# Substitutions in an antibody Fv against an archaeal PIN domain protein

A tryptophan in a loop just past the end of a helix was the landmark of the site on the target, a PIN domain-containing protein from Archaea. Hydrophobic side chains, lysines and acidic residues lay around it. All structures and binding effects described here came from computation, not from experiment.

Target sequence: MIVIDASAIAKYILKEEGWEHLEQYLAMGPVSVDHALLEVTNAVWKHFVLYEWVDKEIAEKMFRAIDLLPNVIPFERFQGYLKEAREIAVECRISVYDSLYISQARKYGTLLTSDKKQGKIAEGLGINVIFI

Starting antibody Fv: VH: QVQLKESGPGLVAPSQSLSITCTVSGFSLTSSAVHWVRQPPGKGLEWLGVIWKNGETAYNSALMSRVSISKDNSKSQVFLKMKSLQTDDTAMYYCARSTRKNIYTNSQEWYWGQGTSVTVSS VL: QAVVTQESALTTSPGETVTLTCRSSTGAVTTRNLANWVQEKPDHLFTGLIGGTTYRMPGVPARFSGSLIGDKAALTITGAQTEDEAIYFCALRYGLPIVFGGGTKLTVL

Predicted starting complex, target first:
């Protein structure tokens, strides 16, 4: 089972360079935590409001795409991973948010990420990592 | 009227640090991003980094260990700091404002400062 | 790292149409690259011309236009003027970073 983190979901939603490569992994039925929806929504907000790289019509399409993500990605409640996540976050000196995906990936075996730092930490913990 | 004006030290010795101030007028730093760009003598433009409306930054990966950008919104000032200068850091240094024209397009407006000359020499 | 490529030099005459191009080493230039065109005149005077691929900055003459042509961003000057003799840079956004091309020296004879 593949865990997809917020960085990889955001790459797909925002159409970042190479986003097409994620389609094969989305077809494999990856899992995530529900906090990813908040993180990806905030990434779209940044692109529209903060960076001003996209217009309102494109931002609205991206928000609607996020609304449809639960139809293709099972989102587990982050609370089930929180205790282990804070231990990982303290030990590895990373955010609790990032540690949620590492904790979930320890359960399921594989992390799909576009974040090189995140992926290297996960590898150090014995998790198989797909970098995209 | 949108204006950006750079102010720097002019001459800096090798291995020292550079501080340049960009003073802006005609817009708020809470409403626009400001970029730093340099042009070495006889060469093209090199993007150094950006500071966003909320204070987040991004840098040229080749320089990110030496470059820091910050701002003071209340003083309408953006700061470029570079450490460990060498003679190849000699350049004209510019700040430039970027902003989207409006929320209905991805049209971008760019306004450039006049630049300030920095020479790194012993 | 991405490389942005422009013609090193072009020559035109007053009244002629000239097109400058901007190519990305990573693939086709799209609207996601938010192509930006800036004019350099003596002494190191930079003026933004085009932002977001097609948007002409206020005060820029209507003879300047930005577009995508094939896999490239393009700056077209329709009816070139002698004062258009300058160096023209394009910049392409690759996520957070921006990469400048090497610049095109336009001569108007």
């Amino acid at each position: 089972m593949i865990v997809i983190d917020a960085s990889a979901i955001a790459k797909y939603i925002l159409k970042e360079e190479g986003w097409e490569h994620l389609e094969q992994y989305l077809a494999m039925g990856p899992v995530s935590v529900d906090h990813a929806l908040l993180e990806v929504t905030n990434a779209v907000w940044k692109h529209f409001v903060l960076y001003e790289w996209v217009d309102k019509e494109i931002a609205e399409k991206m928000f609607r795409a996020i609304d449809l993500l639960p139809n293709v990605i099972p989102f587990e409640r982050f609370q089930g991973y929180l205790k282990e996540a804070r231990e990982i976050a303290v030990e590895c000196r990373i955010s609790v948010y990032d540690s949620l995906y590492i904790s979930q990936a320890r359960k399921y075996g594989t992390l799909l990420t576009s974040d090189k730092k995140q992926g290297k930490i996960a590898e150090g913990l014995g998790i198989n990592v797909i970098f995209i | 009227q949108v204006q950006l004006k750079e102010s720097g030290p002019g001459l800096v010795a090798p291995s020292q640090s550079l501080s340049i101030t960009c003073t802006v007028s005609g817009f708020s730093l809470t409403s626009s991003a400001v970029h730093w760009v340099r042009q070495p003598p006889g060469k093209g433009l090199e993007w150094l980094g950006v500071i966003w409306k909320n204070g987040e930054t991004a840098y040229n990966s080749a320089l990110m260990s030496r470059v820091s950008i910050s701002k003071d919104n209340s003083k309408s000032q953006v700061f470029l700091k570079m450490k460990s200068l060498q003679t190849d850091d000699t350049a004209m240094y510019y700040c430039a404002r970027s902003t989207r024209k409006n929320i209905y397009t991805n049209s971008q407006e760019w306004y450039w400062g006049q630049g300030t000359s920095v020479t790194v020499s012993s | 790292q991405a490389v942005v490529t422009q013609e090193s030099a072009l020559t035109t005459s007053p009244g002629e149409t000239v097109t400058l191009t901007c190519r990305s080493s990573t693939g086709a230039v799209t609207t996601r690259n938010l192509a930006n065109w800036v004019q350099e005149k003596p002494d190191h005077l930079f003026t933004g011309l085009i932002g977001g691929t097609t948007y002409r900055m206020p005060g820029v003459p209507a003879r300047f236009s930005g577009s995508l042509i094939g896999d490239k961003a393009a700056l077209t000057i329709t009816g070139a003027q002698t004062e258009d003799e300058a160096i023209y840079f394009c910049a392409l956004r690759y996520g957070l970073p921006i990469v400048f091309g090497g610049g095109t020296k336009l001569t108007v004879l």

Binder residues are marked HC (heavy chain) or LC (light chain), and unmarked residues belong to the target. Numbering is sequential along each chain and follows no antibody scheme.

In the starting model, CDR-H2 lay against the helix carrying Lys46, Leu50 and Tyr51, while CDR-H3 reached Phe48 and the loop from Glu52 to Val54. Both chains packed around Trp53, and CDR-L1 extended to Lys15 and Glu17. Each design was made from, and compared with, the best one so far, called the baseline.

## Design 1: LC Tyr94→Trp

LC Tyr94, in CDR-L3, only grazed Glu17. With tryptophan swapped in, the binder was predicted to bind much like the baseline, which was retained. The larger ring also just brushed Glu17. LC Arg32 moved its hydrogen bond from the Lys15 backbone to that of Leu14, and LC Leu96 left Tyr51, apparently with little net effect.

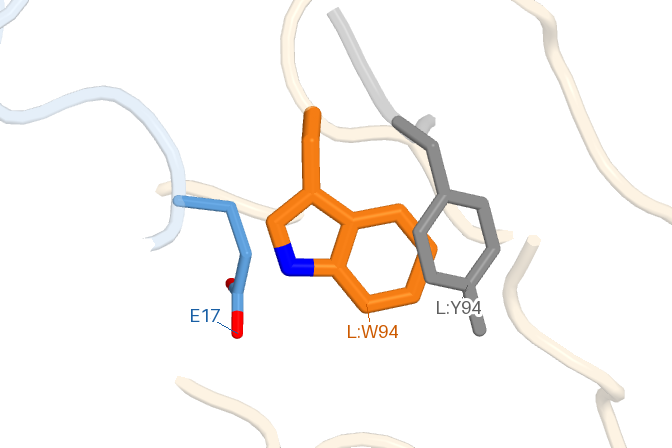
LC Tyr94→Trp is shown near Glu17, with the old side chain gray, the new one orange and the target residue blue. In every panel, a dashed line is a polar contact in that particular model; the description keeps to bonds found in a majority of the models.

## Design 2: HC Ser31→Leu

HC Ser31, in CDR-H1, made marginal contact with Glu52. The leucine mutant was expected to bind about as avidly as the baseline and was not kept. Leucine found no lasting partner on the target, so its added hydrophobic surface probably went unused.

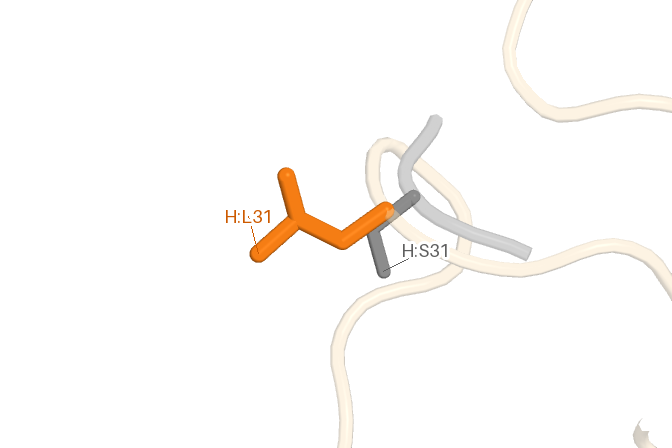
HC Ser31→Leu is shown, with no target residue near enough to draw.

## Design 3: HC Thr105→Arg

HC Thr105, in CDR-H3, lightly touched Asp55. For the arginine variant, predicted binding was on par with that of the baseline, which stayed in place. Despite their opposite charges, the arginine formed no salt bridge with Asp55. Elsewhere, HC Tyr104 settled against Lys56 and LC Leu96 lost its contact with Tyr51.

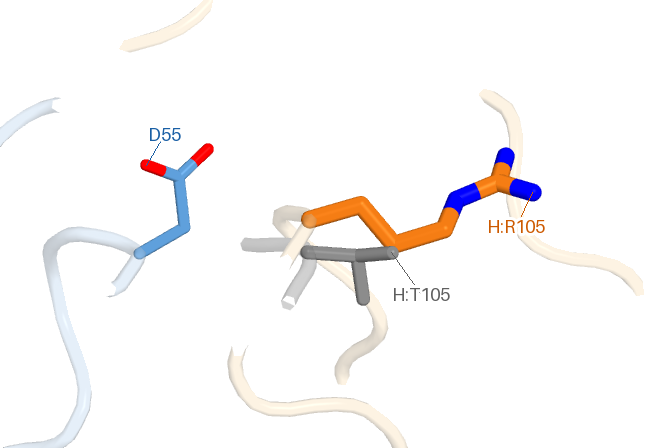
HC Thr105→Arg is shown beside target Asp55.

## Design 4: HC Arg100→Thr

HC Arg100, in CDR-H3, hydrogen-bonded to the backbones of Phe48 and Val54 and packed against Phe48 and Glu52. It also held Glu52 through a salt bridge and a hydrogen bond from its own backbone. As a variant of the baseline, the threonine design was a far weaker binder in the prediction and was dropped. It could not be placed reliably on the target. Threonine was presumably too short to reach the backbone groups that arginine had bridged.

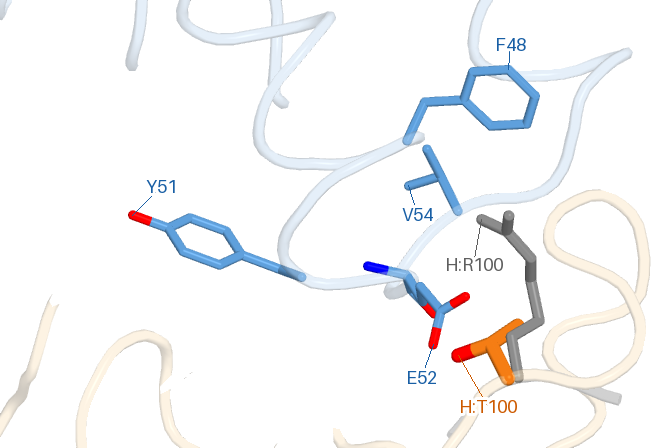
HC Arg100→Thr is laid onto the earlier design's pose, with target Phe48, Tyr51, Glu52 and Val54.

## Design 5: HC Glu56→Met

HC Glu56, in CDR-H2, formed a salt bridge with Lys46. The methionine variant was computed to bind much worse and was set aside. No dependable binding geometry emerged. Methionine has similar length but no charge, which suggested that the pairing with Lys46 mattered.

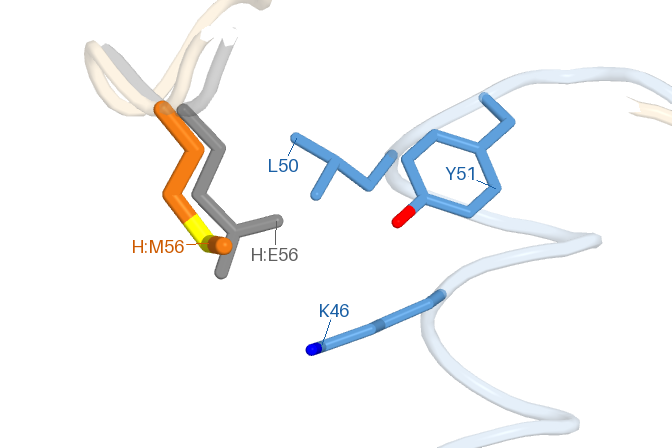
HC Glu56→Met is laid onto the earlier design's pose, with target Lys46, Leu50 and Tyr51.

## Design 6: HC Thr99→Val

HC Thr99, in CDR-H3, hydrogen-bonded to Glu52. In the model, valine rendered the binder stickier toward the target, and this design became the baseline. Valine gave up the hydrogen bond and only skimmed Glu52, so the contacts did not explain the gain. Exchanging a hydroxyl for a methyl on the same branched shape may have suited the loop's own packing.

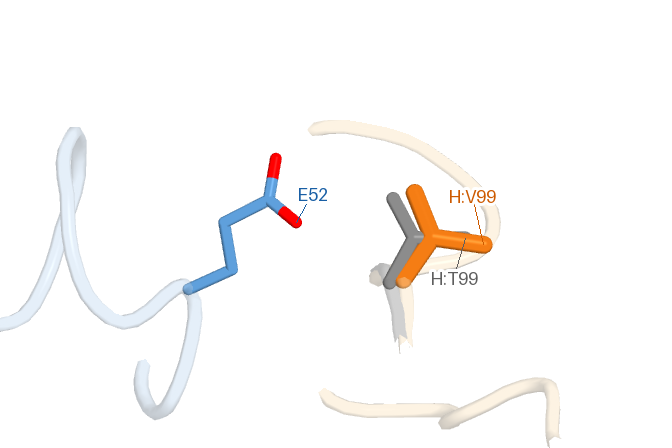
HC Thr99→Val is shown beside target Glu52.

## Design 7: HC Arg100→Tyr

Tyrosine replaced HC Arg100, which still engaged Phe48, Glu52 and Val54. With this swap, the binder ended up far weaker in the prediction, and the baseline stood. The resulting complex was too uncertain to interpret. A rigid, neutral ring probably could not reproduce the hydrogen bonding of arginine's guanidinium group.

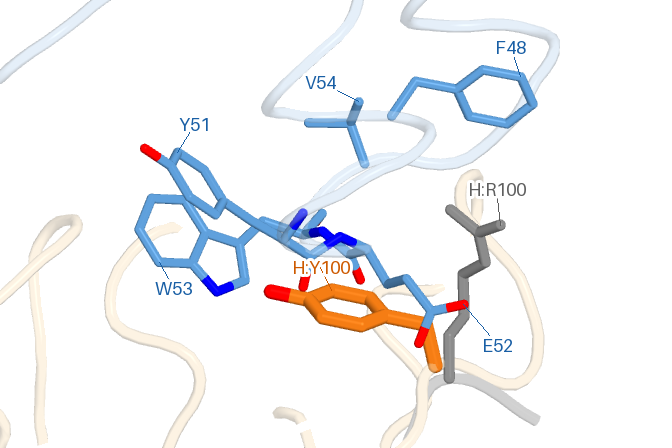
HC Arg100→Tyr is laid onto the earlier design's pose, with target Phe48, Tyr51, Glu52, Trp53 and Val54.

## Design 8: LC Arg32→Asp

LC Arg32, in CDR-L1, lay against Lys15 and hydrogen-bonded to its backbone. The aspartate mutant was expected to bind far less avidly than the baseline and was discarded. Its position on the target was unresolved. Aspartate is short and cannot donate the same hydrogen bond, and its charge may have been repelled by nearby Glu17.

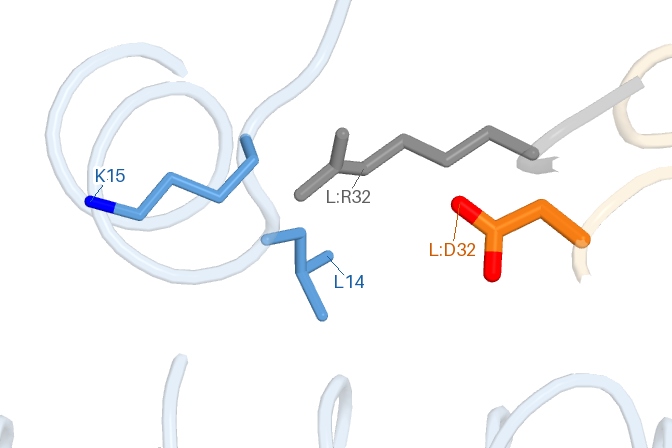
LC Arg32→Asp is shown with target Leu14 and Lys15.

## Design 9: LC Arg93→Leu

LC Arg93, in CDR-L3, rested against Trp53. For the leucine variant, binding was predicted to be stronger than the baseline's, and the substitution was carried forward with HC Thr99→Val. The backbone of LC Leu93 now hydrogen-bonded to Trp53, and LC Tyr94 packed against His47 and Trp53. HC Arg100 lost its salt bridge to Glu52, and LC Leu96 left Tyr51. The smaller, neutral side chain probably let CDR-L3 settle more closely around the tryptophan.

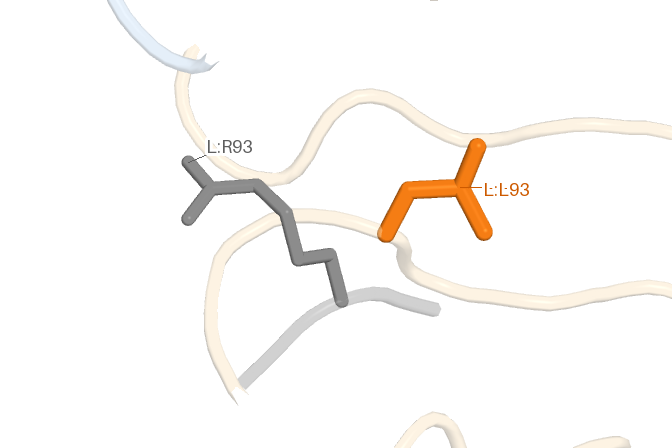
LC Arg93→Leu is shown with the old binder laid onto the new pose and no target residue near enough to draw.

## Design 10: HC Lys101→Ile

HC Lys101, in CDR-H3, had no persistent contact with the target. The isoleucine variant was modelled as about as effective a binder as the baseline and was not adopted. Isoleucine did not engage the target either, which probably explained why the change in charge and shape mattered little.

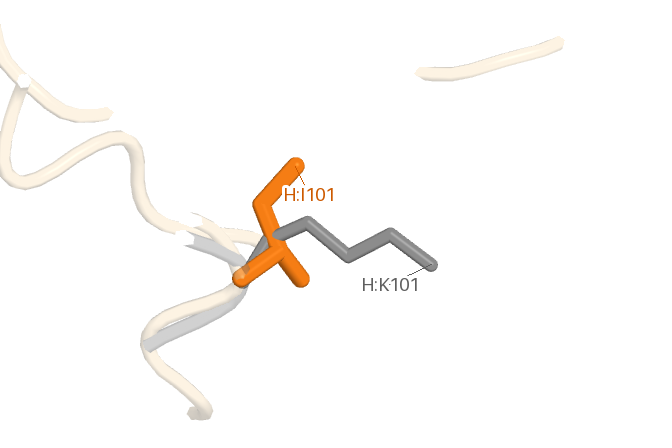
HC Lys101→Ile is shown, with no target residue within drawing range.

## Design 11: LC Leu34→Phe

LC Leu34, in CDR-L1, packed against Trp53. The phenylalanine variant was predicted to bind much worse, so leucine stayed. The ring still met Trp53, but LC Leu93 traded its backbone hydrogen bond to that residue for packing, and LC Tyr94 lost His47 and Trp53. The salt bridge from HC Arg100 to Glu52 returned. The extra bulk seemed to have disturbed the fit of CDR-L3.

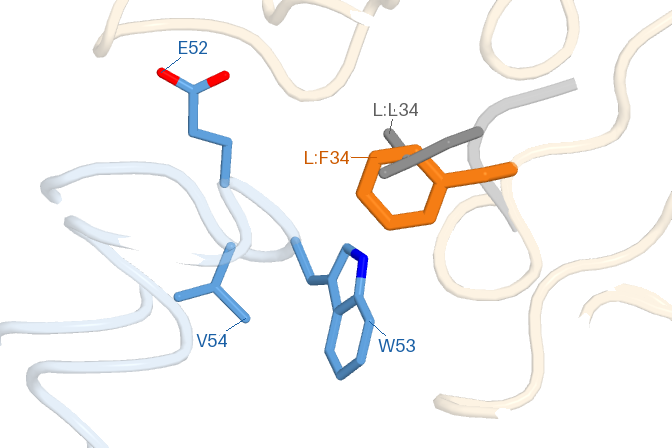
LC Leu34→Phe is shown with target Glu52, Trp53 and Val54.

## Design 12: HC Arg100→Lys

Lysine replaced HC Arg100, which contacted Phe48, Glu52 and Val54. The substitution rendered the modelled binder far less sticky and was rejected. Lysine preserved the contacts with Glu52 and the Val54 backbone, and HC Tyr104 gained a hydrogen bond to Lys56, but both packing and hydrogen bonding to Phe48 vanished. Positive charge was apparently insufficient without the broad guanidinium group that could span Phe48 and Val54.

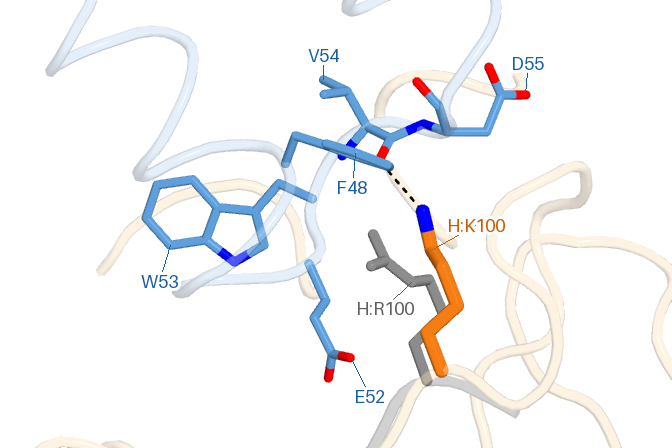
HC Arg100→Lys is shown with target Phe48, Glu52, Trp53, Val54 and Asp55.

## Design 13: HC Glu56→Asp

HC Glu56, the salt-bridge partner of Lys46, was shortened by one carbon to aspartate. After this swap, the binder was computed to be far weaker, and glutamate was retained. Aspartate missed Lys46 and merely brushed Leu50, suggesting that reach mattered as well as charge. HC Asn106 gained packing against Val54, but LC Tyr94 lost His47 and Trp53, and LC Leu93 packed against Trp53 instead of hydrogen-bonding to it.

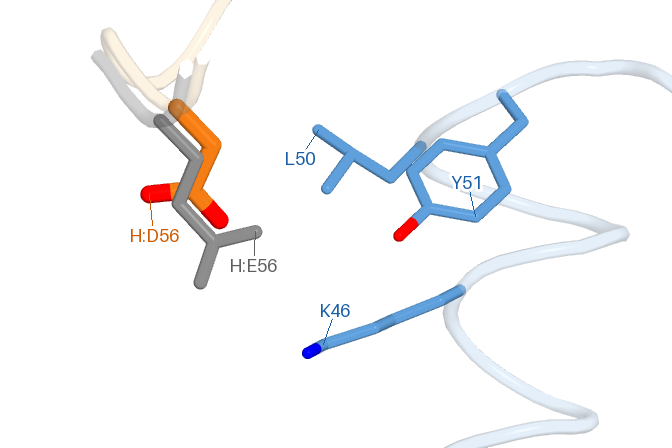
HC Glu56→Asp is shown with target Lys46, Leu50 and Tyr51.

## Design 14: LC Leu93→Phe

LC Leu93 hydrogen-bonded to Trp53 through its backbone. The phenylalanine mutant was expected to bind much less avidly than the baseline and was not kept. The ring packed against Trp53, and HC Arg100 regained its salt bridge to Glu52, but the backbone bond disappeared along with the LC Tyr94 contacts to His47 and Trp53. Like the original arginine, phenylalanine may have been too large for the arrangement that leucine allowed.

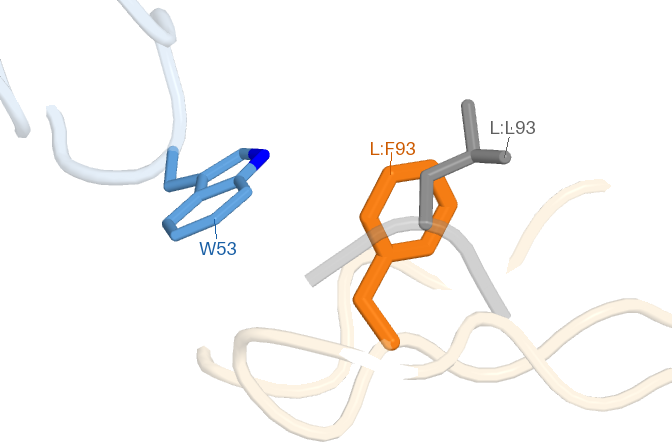
LC Leu93→Phe is shown beside target Trp53.

## Design 15: HC Glu56→Tyr

Tyrosine took the place of HC Glu56, which paired with Lys46. For this variant, expected binding was far weaker than that of the baseline, which was retained. No trustworthy model of the complex was obtained. As with methionine and aspartate, the likely cause was the absence of a carboxylate within reach of Lys46.

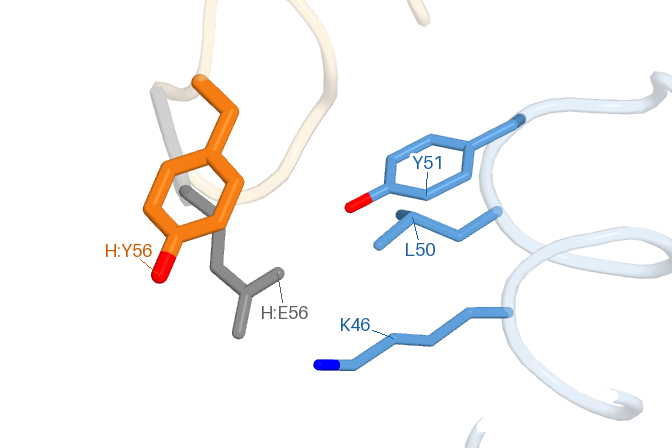
HC Glu56→Tyr is shown with target Lys46, Leu50 and Tyr51.

## Design 16: HC Ile103→Leu

HC Ile103, in CDR-H3, packed against Phe48 and Lys56 and shared a backbone-to-backbone hydrogen bond with Lys56. As a variant of the baseline, the leucine design was predicted to be a much weaker binder and was dropped. It kept the Phe48 contact and the hydrogen bond but no longer packed against Lys56, while HC Arg100 recovered its salt bridge to Glu52. These modest changes did not fully explain so large a loss. Isoleucine's branching near the backbone may have helped shape the loop.

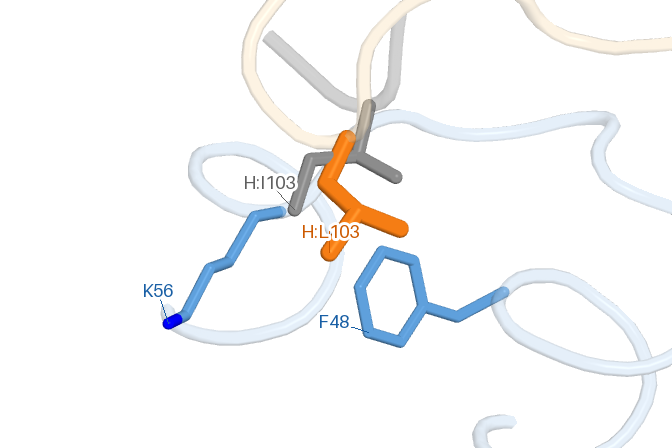
HC Ile103→Leu is shown with target Phe48 and Lys56.

## Design 17: HC Arg100→Phe

Phenylalanine replaced HC Arg100 amid its contacts with Phe48, Glu52 and Val54. By prediction, the variant bound far worse, leaving the baseline unchanged. Its placement on the target was uncertain. The ring has no hydrogen-bond donor and presumably could not link the Phe48 and Val54 backbones.

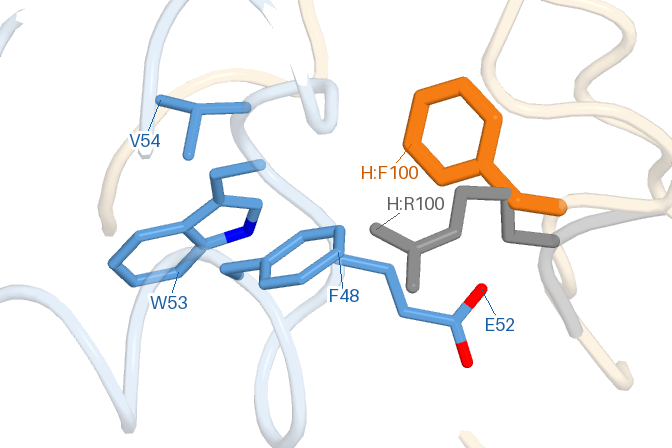
HC Arg100→Phe is shown with target Phe48, Glu52, Trp53 and Val54.

## Final design

The best design overall was design 9, HC Thr99→Val/LC Arg93→Leu. It was predicted to bind far better than the starting Fv, and its interface was modelled with moderate confidence.

Final sequence: VH: QVQLKESGPGLVAPSQSLSITCTVSGFSLTSSAVHWVRQPPGKGLEWLGVIWKNGETAYNSALMSRVSISKDNSKSQVFLKMKSLQTDDTAMYYCARSVRKNIYTNSQEWYWGQGTSVTVSS VL: QAVVTQESALTTSPGETVTLTCRSSTGAVTTRNLANWVQEKPDHLFTGLIGGTTYRMPGVPARFSGSLIGDKAALTITGAQTEDEAIYFCALLYGLPIVFGGGTKLTVL

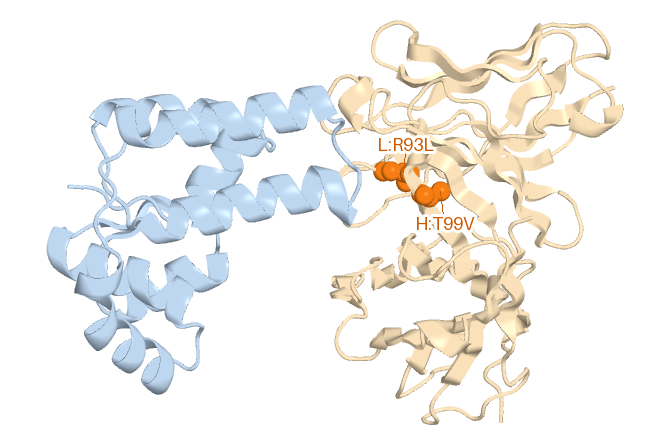
The whole final complex is shown with the target pale blue, the binder pale orange and the side chains of HC Thr99→Val/LC Arg93→Leu as orange spheres.

## What the target wanted from a binder

The predictions favored a close fit to the target from Lys46 to Lys56. On the heavy chain, this meant arginine at HC 100 to bridge the Phe48 and Val54 backbones, glutamate at HC 56 to reach Lys46, and isoleucine at HC 103 against Phe48 and Lys56. Even their closest relatives, lysine, aspartate and leucine, sharply lowered predicted binding. Valine was preferred to threonine at HC 99. HC Trp52, HC Lys53 and HC Asn54 covered Leu50 but were not varied.

Around Trp53, the predictions favored leucine at LC 34 and LC 93, which apparently left room for a backbone hydrogen bond and for LC Tyr94 to pack. Arginine was strongly preferred to aspartate at LC 32, although it was not among the final model's contacts. The substitutions tried at positions then making little or no contact changed little.

The changes to avoid, by prediction, were aromatic bulk at LC 34 or LC 93, a negative charge at LC 32, and loss of side-chain shape or reach at HC 56, HC 100 or HC 103. No single gained contact guaranteed progress: the salt bridge from HC Arg100 to Glu52 was absent from the best design and returned in several predicted to bind far more weakly.